The target is a DUF2190 domain-containing protein, a family whose name marks it as a domain of unknown function. The binder is a minibinder of 83 residues. Each round below makes one or more substitutions in the best design so far, called the reference. The structures are computed, and so are the outcomes: each effect comes from comparing how a structure prediction model scores the interface, not from a measurement.

Target sequence: MAQQKPFTWYQQGMAPGFPGMKANTTADVVDSFACEGGVNPGEPVVRGTDPEHQAKKAAASGKPIGIALHIHKEPPESDTEAYFPDGYSLSILTSGDVWVTAGGDVAAGDPVAYNTTKGFVKGTETTPSGNMFLTSGEANDVVRVRIRNAAAITVTAGE
Starting binder sequence: SRLERIVKRKMKELEARPGTPLILLAFANQVAKYIIRNGLSAQDIRNILASEDFKRKQREFLSPESARIMEEFLREIIRELEQ

This is the structural model for those sequences.
Amino acid sequence: MAQQKPFTWYQQGMAPGFPGMKANTTADVVDSFACEGGVNPGEPVVRGTDPEHQAKKAAASGKPIGIALHIHKEPPESDTEAYFPDGYSLSILTSGDVWVTAGGDVAAGDPVAYNTTKGFVKGTETTPSGNMFLTSGEANDVVRVRIRNAAAITVTAGE
Amino acid sequence: SRLERIVKRKMKELEARPGTPLILLAFANQVAKYIIRNGLSAQDIRNILASEDFKRKQREFLSPESARIMEEFLREIIRELEQ
């Protein structure tokens, strides 16, 4: 009996990236910070208690410094733990292209905002920031965003 | 189609589950869209569950707790397809 062909993620046309993966489709700037609290890959972060060395998950009205990047490590044992726990070293994309989870309908060229429970959403900015979605998608799709001004990402608390 | 209705309903149930991590939703959504786009059978979905590449992706991105939920999501789809 012929063996069924093994499933392979990329050969089967799955999305090219996962949340927090750097897309490498433009020049980028990545800075290191120690994690305060807990942070997941693909989340916007703000400066922490020690603003030179710490970063923490963005909350509403915060001014993000960048997006936390995914690294090859084992995830935490349970969902009550963040991928990057308190004290862990973060690589933060402060400028560049990154894969993120869409929190609703987005289109290439749309301005960029973030909802803390849904993910990245179409922003309402009227002054160009340089931030934009590079690909289109709907809720829970992994889409590519370009970050040029992380502080312009509006963060809204989700329900 | 019946496949699309089942998969979309299961995806909505996962979205409604309290405390579901966004990474799990993104992971499940990618697999769900692949299932629908390619019209997969219950056996094809079993092949995903058995594959080393799928297991490796789970280990890289999902906690063991989320991986169990992801696999049950696929098993529930299989069960409904075979009803």
């Amino acid at each position: 009996m012929a063996q069924q062909k093994p499933f392979t993620w990329y050969q089967q046309g799955m999305a090219p990236g996962f949340p927090g993966m750097k897309a490498n489709t433009t020049a980028d700037v990545v800075d290191s910070f120690a994690c305060e609290g807990g942070v997941n890959p693909g989340e916007p972060v703000v400066r922490g208690t020690d603003p030179e060395h710490q970063a923490k998950k963005a909350a509403a009205s915060g001014k993000p410094i960048g997006i936390a990047l995914h690294i090859h490590k084992e995830p935490p044992e349970s969902d009550t733990e963040a991928y990057f726990p308190d004290g862990y070293s973060l690589s933060i994309l402060t400028s560049g292209d990154v894969w993120v989870t869409a929190g609703g309908d987005v289109a290439a060229g749309d301005p960029v905002a973030y909802n803390t429970t849904k993910g990245f959403v179409k922003g309402t900015e009227t002054t160009p920031s340089g931030n934009m979605f590079l690909t289109s998608g709907e809720a829970n799709d992994v889409v590519r965003v370009r970050i040029r001004n992380a502080a312009a990402i509006t963060v809204t608390a989700g329900e | 189609s019946r496949l699309e209705r089942i998969v979309k309903r299961k995806m909505k149930e996962l979205e409604a589950r309290p405390g579901t991590p966004l990474i799990l939703l993104a992971f499940a959504n990618q697999v769900a869209k692949y299932i629908i786009r390619n019209g997969l059978s219950a056996q094809d979905i079993r092949n995903i569950l058995a594959s080393e590449d799928f297991k490796r992706k789970q280990r890289e991105f999902l906690s063991p707790e989320s991986a169990r939920i992801m696999e049950e999501f696929l098993r529930e789809i299989i069960r409904e397809l075979e009803q």

The site on the target mixes greasy and polar ground. Phe7, Trp9, Met14, Phe18 and Met21 give it an aromatic, oily stretch. Around that lie His70 and His72, an acidic loop with Glu74, Glu77 and Asp79, and a polar edge with Thr101, Lys118, Glu138, Asn140 and Asp141. The starting binder covers this surface mainly with helices 2 and 4, helped by the start of helix 5.

### Round 1: M11F/F54L

Variant M11F/F54L is annotated as affinity-enhancing by the model, a plain improvement, and it becomes the reference. On the binder's helix 1, Met11 only grazes the target's Asn140, while Phe11 rests firmly against it. On helix 4, Phe54 packs against the target's Phe7, and Leu54 touches Phe7 and Trp9 only lightly. The larger side chain at 11 may help by covering more of Asn140, but the two substitutions were not separated.

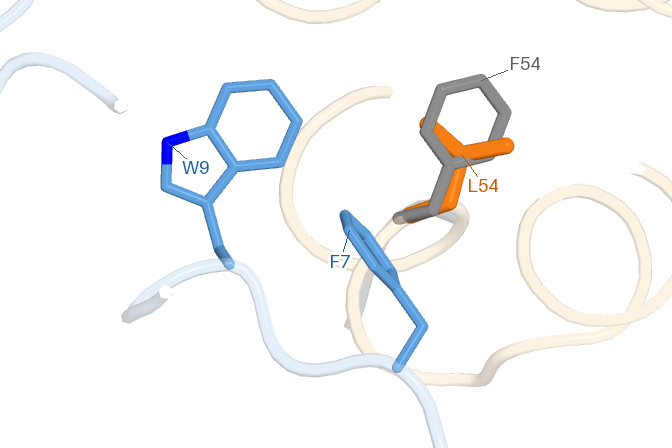
F54L in close-up, with the old side chain in gray, the new one in orange and the target's Phe7 and Trp9 in blue. Here and below, any dashes link polar atoms that lie close in one sampled model; the description keeps to bonds found in a majority of the models.

### Round 2: E15D/L25F/E60D

The predicted consequence of E15D/L25F/E60D for complex formation is a large loss, so the reference stays. Binder Glu15 hydrogen-bonds to the target's Asn140; Asp15 has no steady contact. Phe25 grazes Asn140 just as Leu25 did. On helix 4, Glu60 packs against the target's His72, whereas Asp60 gives that up and bonds to His70 through its own backbone. Asp is shorter than Glu, so reach is a likely problem at 15, at 60 or at both.

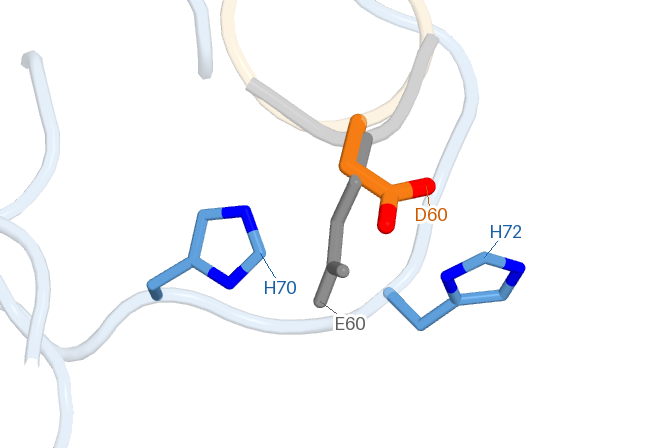
E60D in close-up, with the target's His70 and His72.

### Round 3: N29D/I48Y

In the N29D/I48Y variant, the interaction with the target is predicted to be much weakened, and the reference is kept. Asn29, on helix 2, packs on the target's Asn140, and its side chain hydrogen-bonds to Asn140's backbone and to Asp141. Asp29 still packs on Asn140 but loses both bonds. On helix 3, Ile48 leans on the target's Phe7, and Tyr48 finds no steady partner. Part of the loss may be repulsion, since Asp29 puts a negative charge close to Asp141.

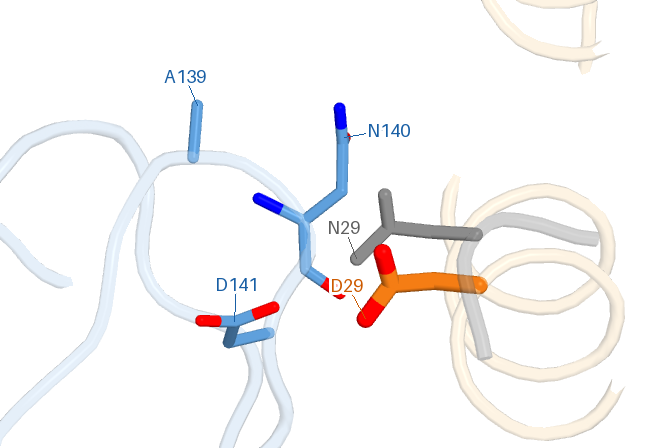
N29D in close-up, with the target's Ala139, Asn140 and Asp141.

### Round 4: P21R/F61T/E65K

If the binder undergoes P21R/F61T/E65K, its complex with the target is expected to form far less readily; the reference holds. Pro21 packs on the target's Asp79, while Arg21 reaches the backbone of Glu81 instead. Phe61 covers the target's Phe18, Met21 and His70, and Thr61 keeps only Phe18. Lys65 gains a salt bridge with Asp79, in place of Glu65's packing and its bond to Asp79's backbone. The whole pose also shifts, and binder residues Leu22, Ile23 and Glu60 each lose a contact. The small Thr61 probably fills too little of the space Phe61 occupied.

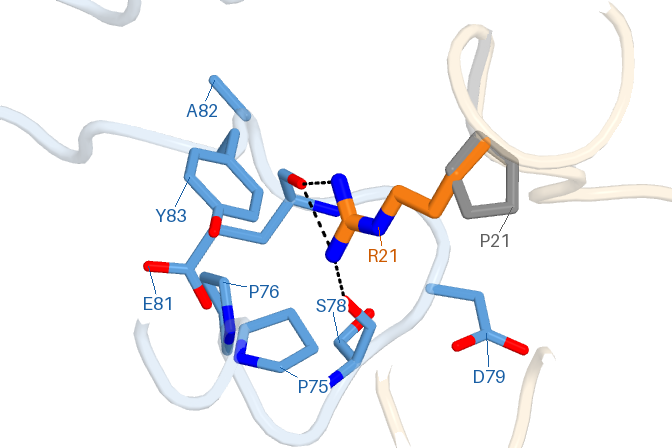
P21R in close-up, with the old binder laid onto the new pose and the target's Pro75, Pro76, Ser78, Asp79, Glu81, Ala82 and Tyr83.

### Round 5: N47Q/K57T/S63Y

Variant N47Q/K57T/S63Y is annotated as strongly affinity-lowering by the model, and the reference is unchanged. Gln47 is as loosely placed as Asn47. Lys57 packs on the target's Trp9, and Thr57 on Phe18 instead. Ser63 touches the target's Ser78 and bonds to Asp79; Tyr63 reaches much further, packing on Pro76, Ser78, Asp79 and Tyr83 and hydrogen-bonding to Asn40 and to the backbones of Glu81 and Tyr83. Binder Ser66 loses its bond to Asp79. On balance the contacts look richer, so they don't explain the drop.

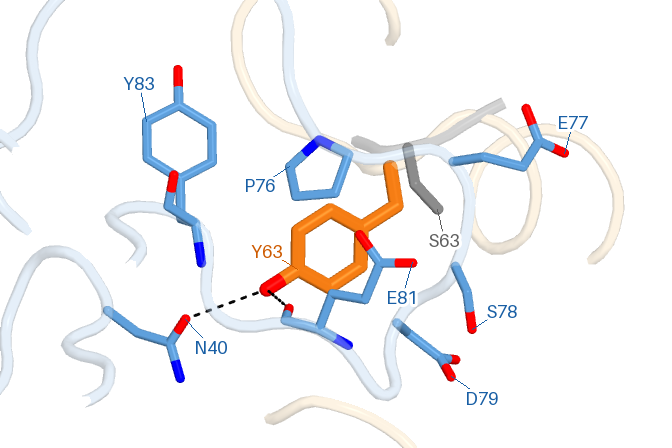
S63Y in close-up, with the target's Asn40, Pro76, Glu77, Ser78, Asp79, Glu81 and Tyr83.

### Round 6: I23M/L54F/R56E

The predicted consequence of I23M/L54F/R56E for complex formation is no real difference, and the reference stays. Ile23, on helix 2, packs on the target's Phe18 and Pro19, while Met23 keeps only Pro19. Phe54 restores the starting residue and its packing on the target's Phe7. Position 56 has no steady contact with either Arg or Glu. Two of these swaps exchange one greasy side chain for another, which may be why little changes.

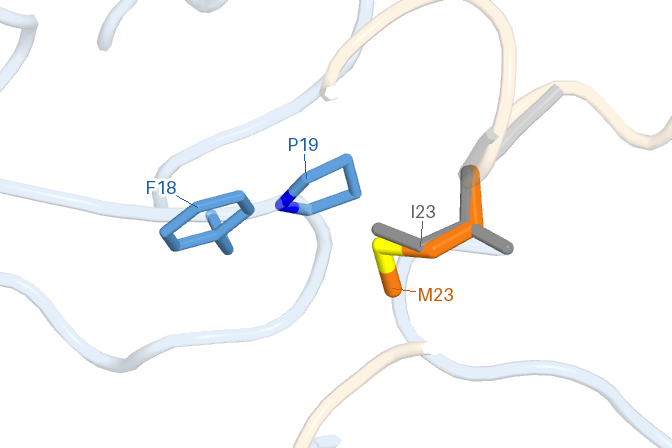
I23M in close-up, with the target's Phe18 and Pro19.

### Round 7: L25W/R37E/F61V

In the L25W/R37E/F61V variant, the interaction with the target is predicted to be greatly weakened, so the reference remains. Trp25 only grazes the target's Asn140, as Leu25 did. Arg37's side chain bonds to the backbone of the target's Gly13, and Glu37 makes no steady contact. Val61 keeps Phe18 but drops Met21 and His70. Val is much smaller than Phe, so lost coverage at 61 is a plausible contributor, alongside the lost bond at 37.

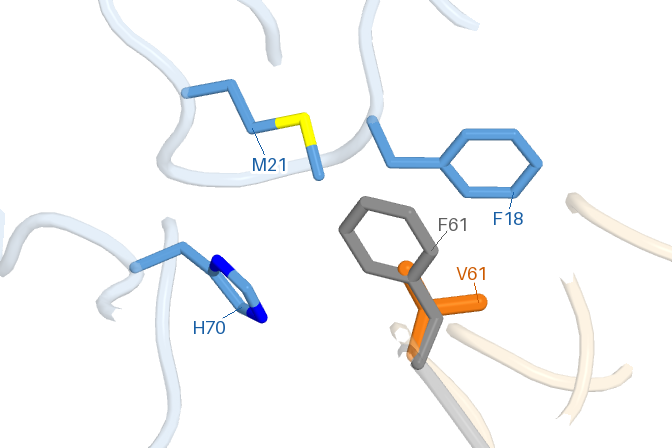
F61V in close-up, with the target's Phe18, Met21 and His70.

### Round 8: Y34I/D53Y/R59F

If the binder undergoes Y34I/D53Y/R59F, its complex with the target is predicted to form far less readily, and the reference is retained. Tyr34 packs on the target's Phe7, Gln11 and Met14 and bonds to Gln11; Ile34 still packs well, on Phe7, Trp9, Gln12 and Met14, but has no such bond. Asp53 packs on Phe7 and Thr8 and bonds to the backbone of Trp9, and Tyr53 loses all of it. Phe59, like Arg59, is only lightly placed. The bulky, uncharged Tyr53 seems a poor stand-in for a small acid.

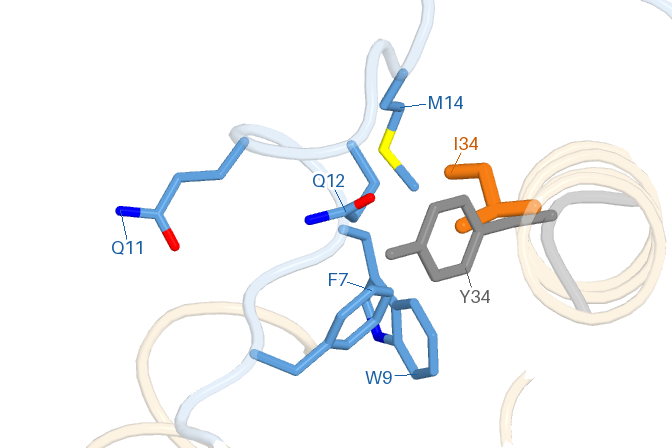
Y34I in close-up, with the target's Phe7, Trp9, Gln11, Gln12 and Met14.

### Round 9: P21A/N47G/S51N

Variant P21A/N47G/S51N is annotated as affinity-lowering by the model, a plain loss that leaves the reference in place. Ala21 merely grazes the target's Asp79, where Pro21 packs. Gly47 gives up a light touch on Gln3, and Asn51 packs on Phe7 just as Ser51 does. Elsewhere, binder residues Tyr34, Asp53 and Glu60 lose their packing on Met14, Thr8 and His72. Ala's smaller surface may account for the weaker contact at 21.

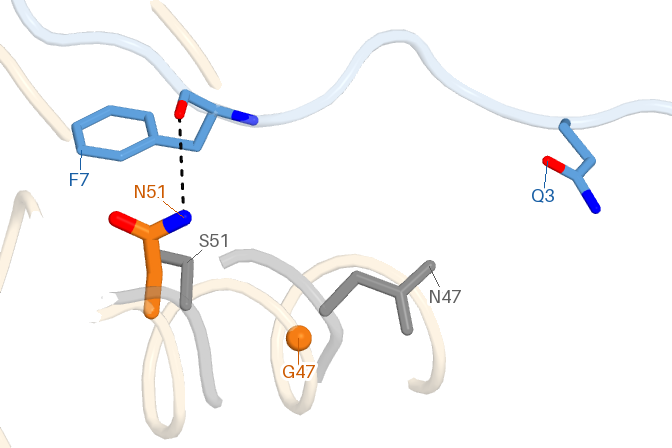
S51N and N47G in close-up, with the target's Gln3 and Phe7.

### Round 10: L22E/S51K

The predicted consequence of L22E/S51K for complex formation is a clear loss, and the reference stands. Leu22, on helix 2, packs on the target's Lys118. Glu22 turns to Thr101, packing on it and hydrogen-bonding to it, but also sits near the target's Glu43. Lys51 loses the packing Ser51 had on Phe7. Repulsion between Glu22 and Glu43 may offset the new bond.

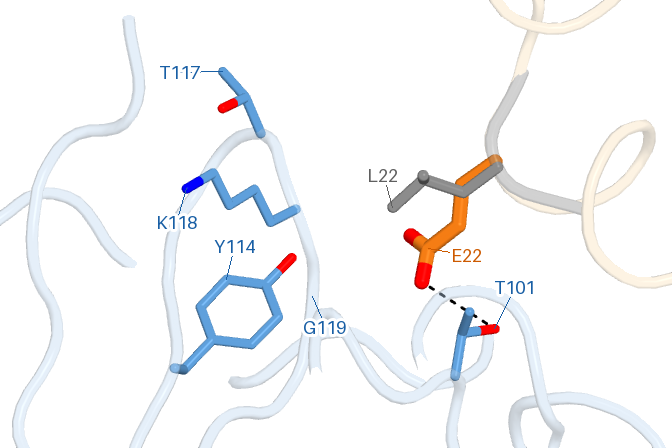
L22E in close-up, with the target's Thr101, Tyr114, Thr117, Lys118 and Gly119.

### Round 11: L25R/Y34F

In the L25R/Y34F variant, the interaction with the target is predicted to be preserved, without improving on the reference. Arg25 swaps a light touch on the target's Asn140 for a side-chain bond to the backbone of Thr117. Phe34 lacks Tyr34's hydroxyl and its bond to Gln11, but still packs on Phe7, Gln12 and Met14. The aromatic ring may matter more here than the hydroxyl, though a gain at 25 could be hiding a cost.

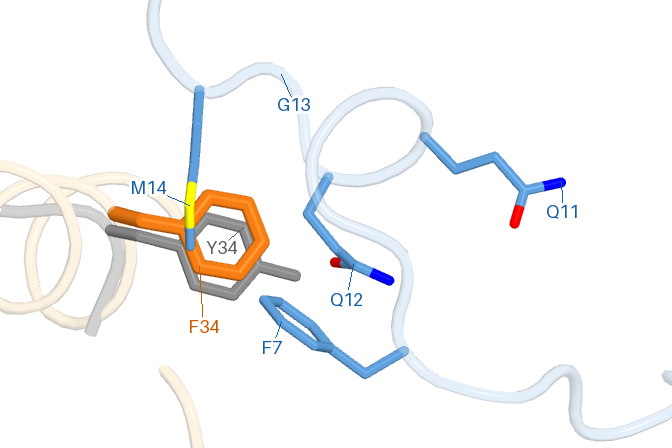
Y34F in close-up, with the target's Phe7, Gln11, Gln12, Gly13 and Met14.

### Round 12: D53E/I69T

If the binder undergoes D53E/I69T, its complex with the target is expected to form about as readily, and the reference is kept. Glu53 holds on to the target's Phe7 and Thr8 and to the bond with Trp9's backbone, and it adds packing on Trp9 itself. Thr69 loses only a light touch on Asp79. Glu carries the same negative charge as Asp, which probably explains why the swap is tolerated.

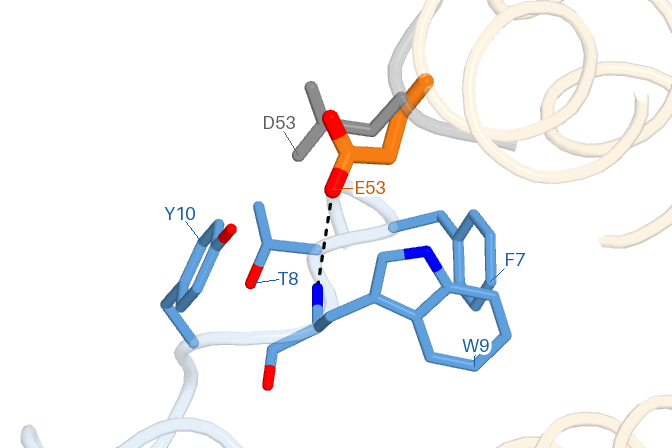
D53E in close-up, with the target's Phe7, Thr8, Trp9 and Tyr10.

### Round 13: F27L/N47L/F61L

Variant F27L/N47L/F61L is annotated as affinity-lowering by the model, plainly so, and the reference stays. Phe27, in helix 2, packs on the target's Trp9 and Phe18; Leu27 holds neither. Leu47 loses a slight touch on Gln3. Leu61 keeps Phe18 and His70 but not Met21. Binder residues Val31, Tyr34 and Asp53 each lose a contact too. Leu is smaller than Phe and has no ring, so it likely suits these aromatic neighbors less well.

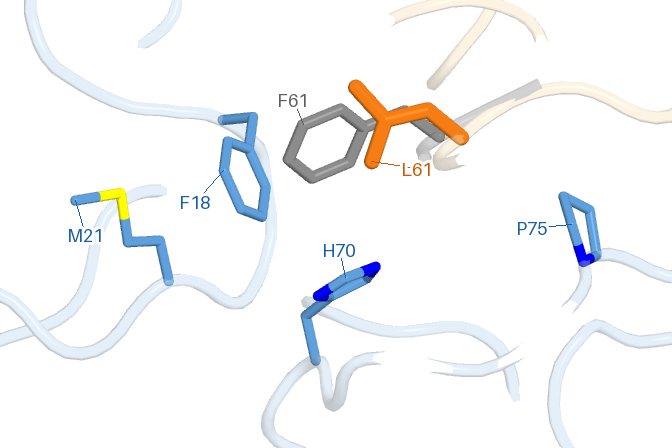
F61L in close-up, with the target's Phe18, Met21, His70 and Pro75.

### Round 14: F11N/R37Y

The predicted consequence of F11N/R37Y for complex formation is no real difference, so the reference is unchanged. Asn11 loses Phe11's packing on the target's Asn140. Tyr37 replaces Arg37's bond to the backbone of Gly13 with a bond to Gln12 and packing on Gln12 and Gly13. Binder Leu25 now packs on Asn140, while Glu65 lets go of Asp79. Gains and losses may simply cancel.

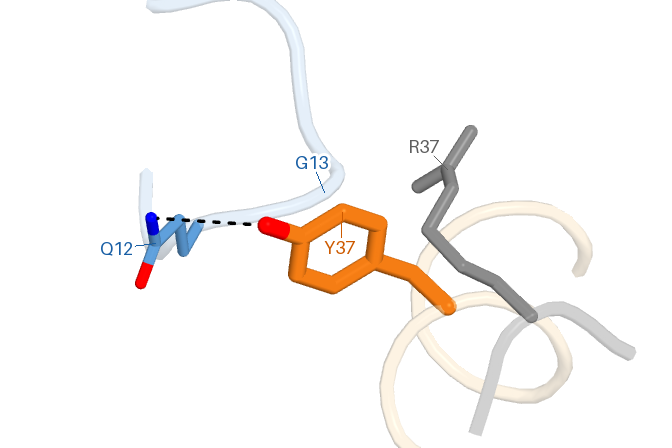
R37Y in close-up, with the target's Gln12 and Gly13.

### Round 15: F27E/E60G

In the F27E/E60G variant, the interaction with the target is predicted to be severely weakened, and the reference holds. Glu27 has no steady contact where Phe27 packed on the target's Trp9 and Phe18. Gly60 bonds to His70 and Tyr83 through its backbone but no longer packs on His72. Binder Asp53 also loses its bond to Trp9's backbone. A charged side chain is an unlikely match for an aromatic patch.

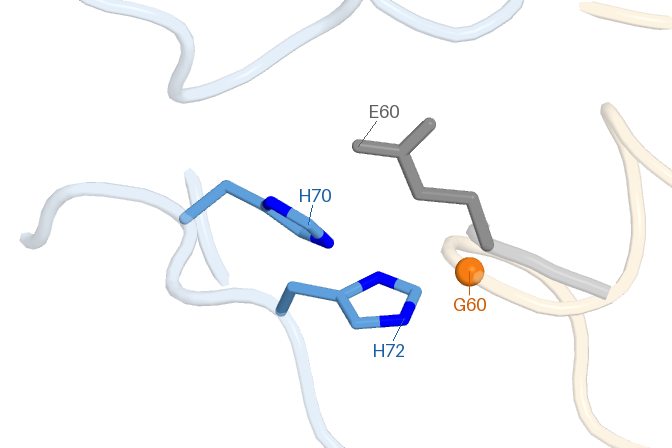
E60G in close-up, with the target's His70 and His72.

### Round 16: A26S/E60R/P64K

If the binder undergoes A26S/E60R/P64K, its complex with the target is predicted to form more readily, a plain gain that makes it the new reference. Ala26 is only lightly placed, while Ser26 bonds to the target's Thr101 and to the backbone of Asn140. Arg60 packs on both His70 and His72, where Glu60 had only His72, and its backbone bonds to His70 and Tyr83. Pro64 packs on Glu77; Lys64 keeps that, adds Pro75 and forms a salt bridge with Glu74. That pairing of opposite charges is one plausible source of the gain, among three changes.

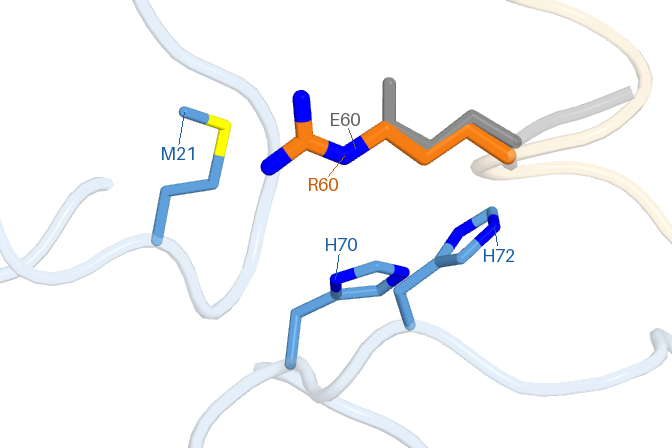
E60R in close-up, with the target's Met21, His70 and His72.

### Round 17: I23S/R56E/E71Q

Variant I23S/R56E/E71Q is annotated as affinity-enhancing by the model, again a plain gain, and it replaces the reference. Ser23 gives up Ile23's packing on the target's Pro19. Positions 56 and 71 have no steady contact before or after. Ser26 trades its two hydrogen bonds for packing on Thr101, while binder residues Val31 and Leu54 gain packing on Met14 and Trp9. These contacts don't clearly explain the improvement.

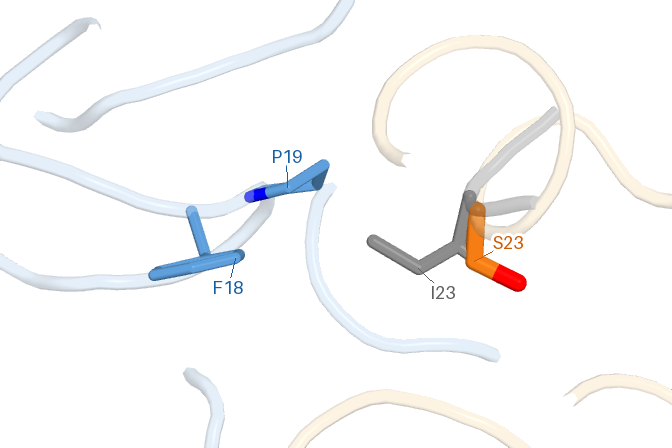
I23S in close-up, with the target's Phe18 and Pro19.

### The best design

The best design overall is the one from round 17, carrying M11F, I23S, A26S, F54L, R56E, E60R, P64K and E71Q. It is predicted to be far better than the starting binder, with a confident modelled interface.

Final binder sequence: SRLERIVKRKFKELEARPGTPLSLLSFANQVAKYIIRNGLSAQDIRNILASEDLKEKQRRFLSKESARIMQEFLREIIRELEQ

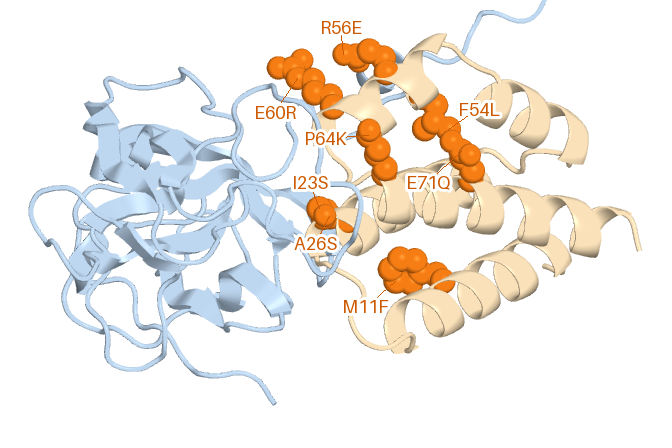
The whole final complex, with the target in pale blue, the binder in pale orange and the side chains that differ from the start as orange spheres.

### What this target wants from a binder

The predictions favor an aromatic core. Phe27 sits on the target's Trp9 and Phe18, and both replacements, Leu and Glu, came in losing sets. Phe61 covers Phe18, Met21 and His70, and Thr, Val and Leu all came in losing sets. At 34 a ring seems to suffice, since Phe was tolerated, while Ile fell in a losing set.

Around that core, polar groups need the right charge. Position 53 favors an acid: Glu was tolerated, and Tyr came with a large loss. Asn29 looks better uncharged beside the target's Asp141. Near the acidic loop, Lys64 arrived in a winning set and pairs with Glu74 and Glu77 in the final model. Arg60 came in the same set, whereas Asp60 and Gly60 came in losing ones. Positive charge is no universal fix there, because Lys65 gained a salt bridge in a set that lost heavily.

Pro21 and Leu22 are best left alone on present evidence. Positions 23 and 54 look more flexible, and Phe11 is helpful at most, since losing it alongside R37Y cost nothing overall.

What to avoid is shrinking the core aromatics, placing acids near the target's own acids, and trusting a longer list of contacts, as Tyr63 shows. Most substitutions came in groups, so these remain leanings rather than rules.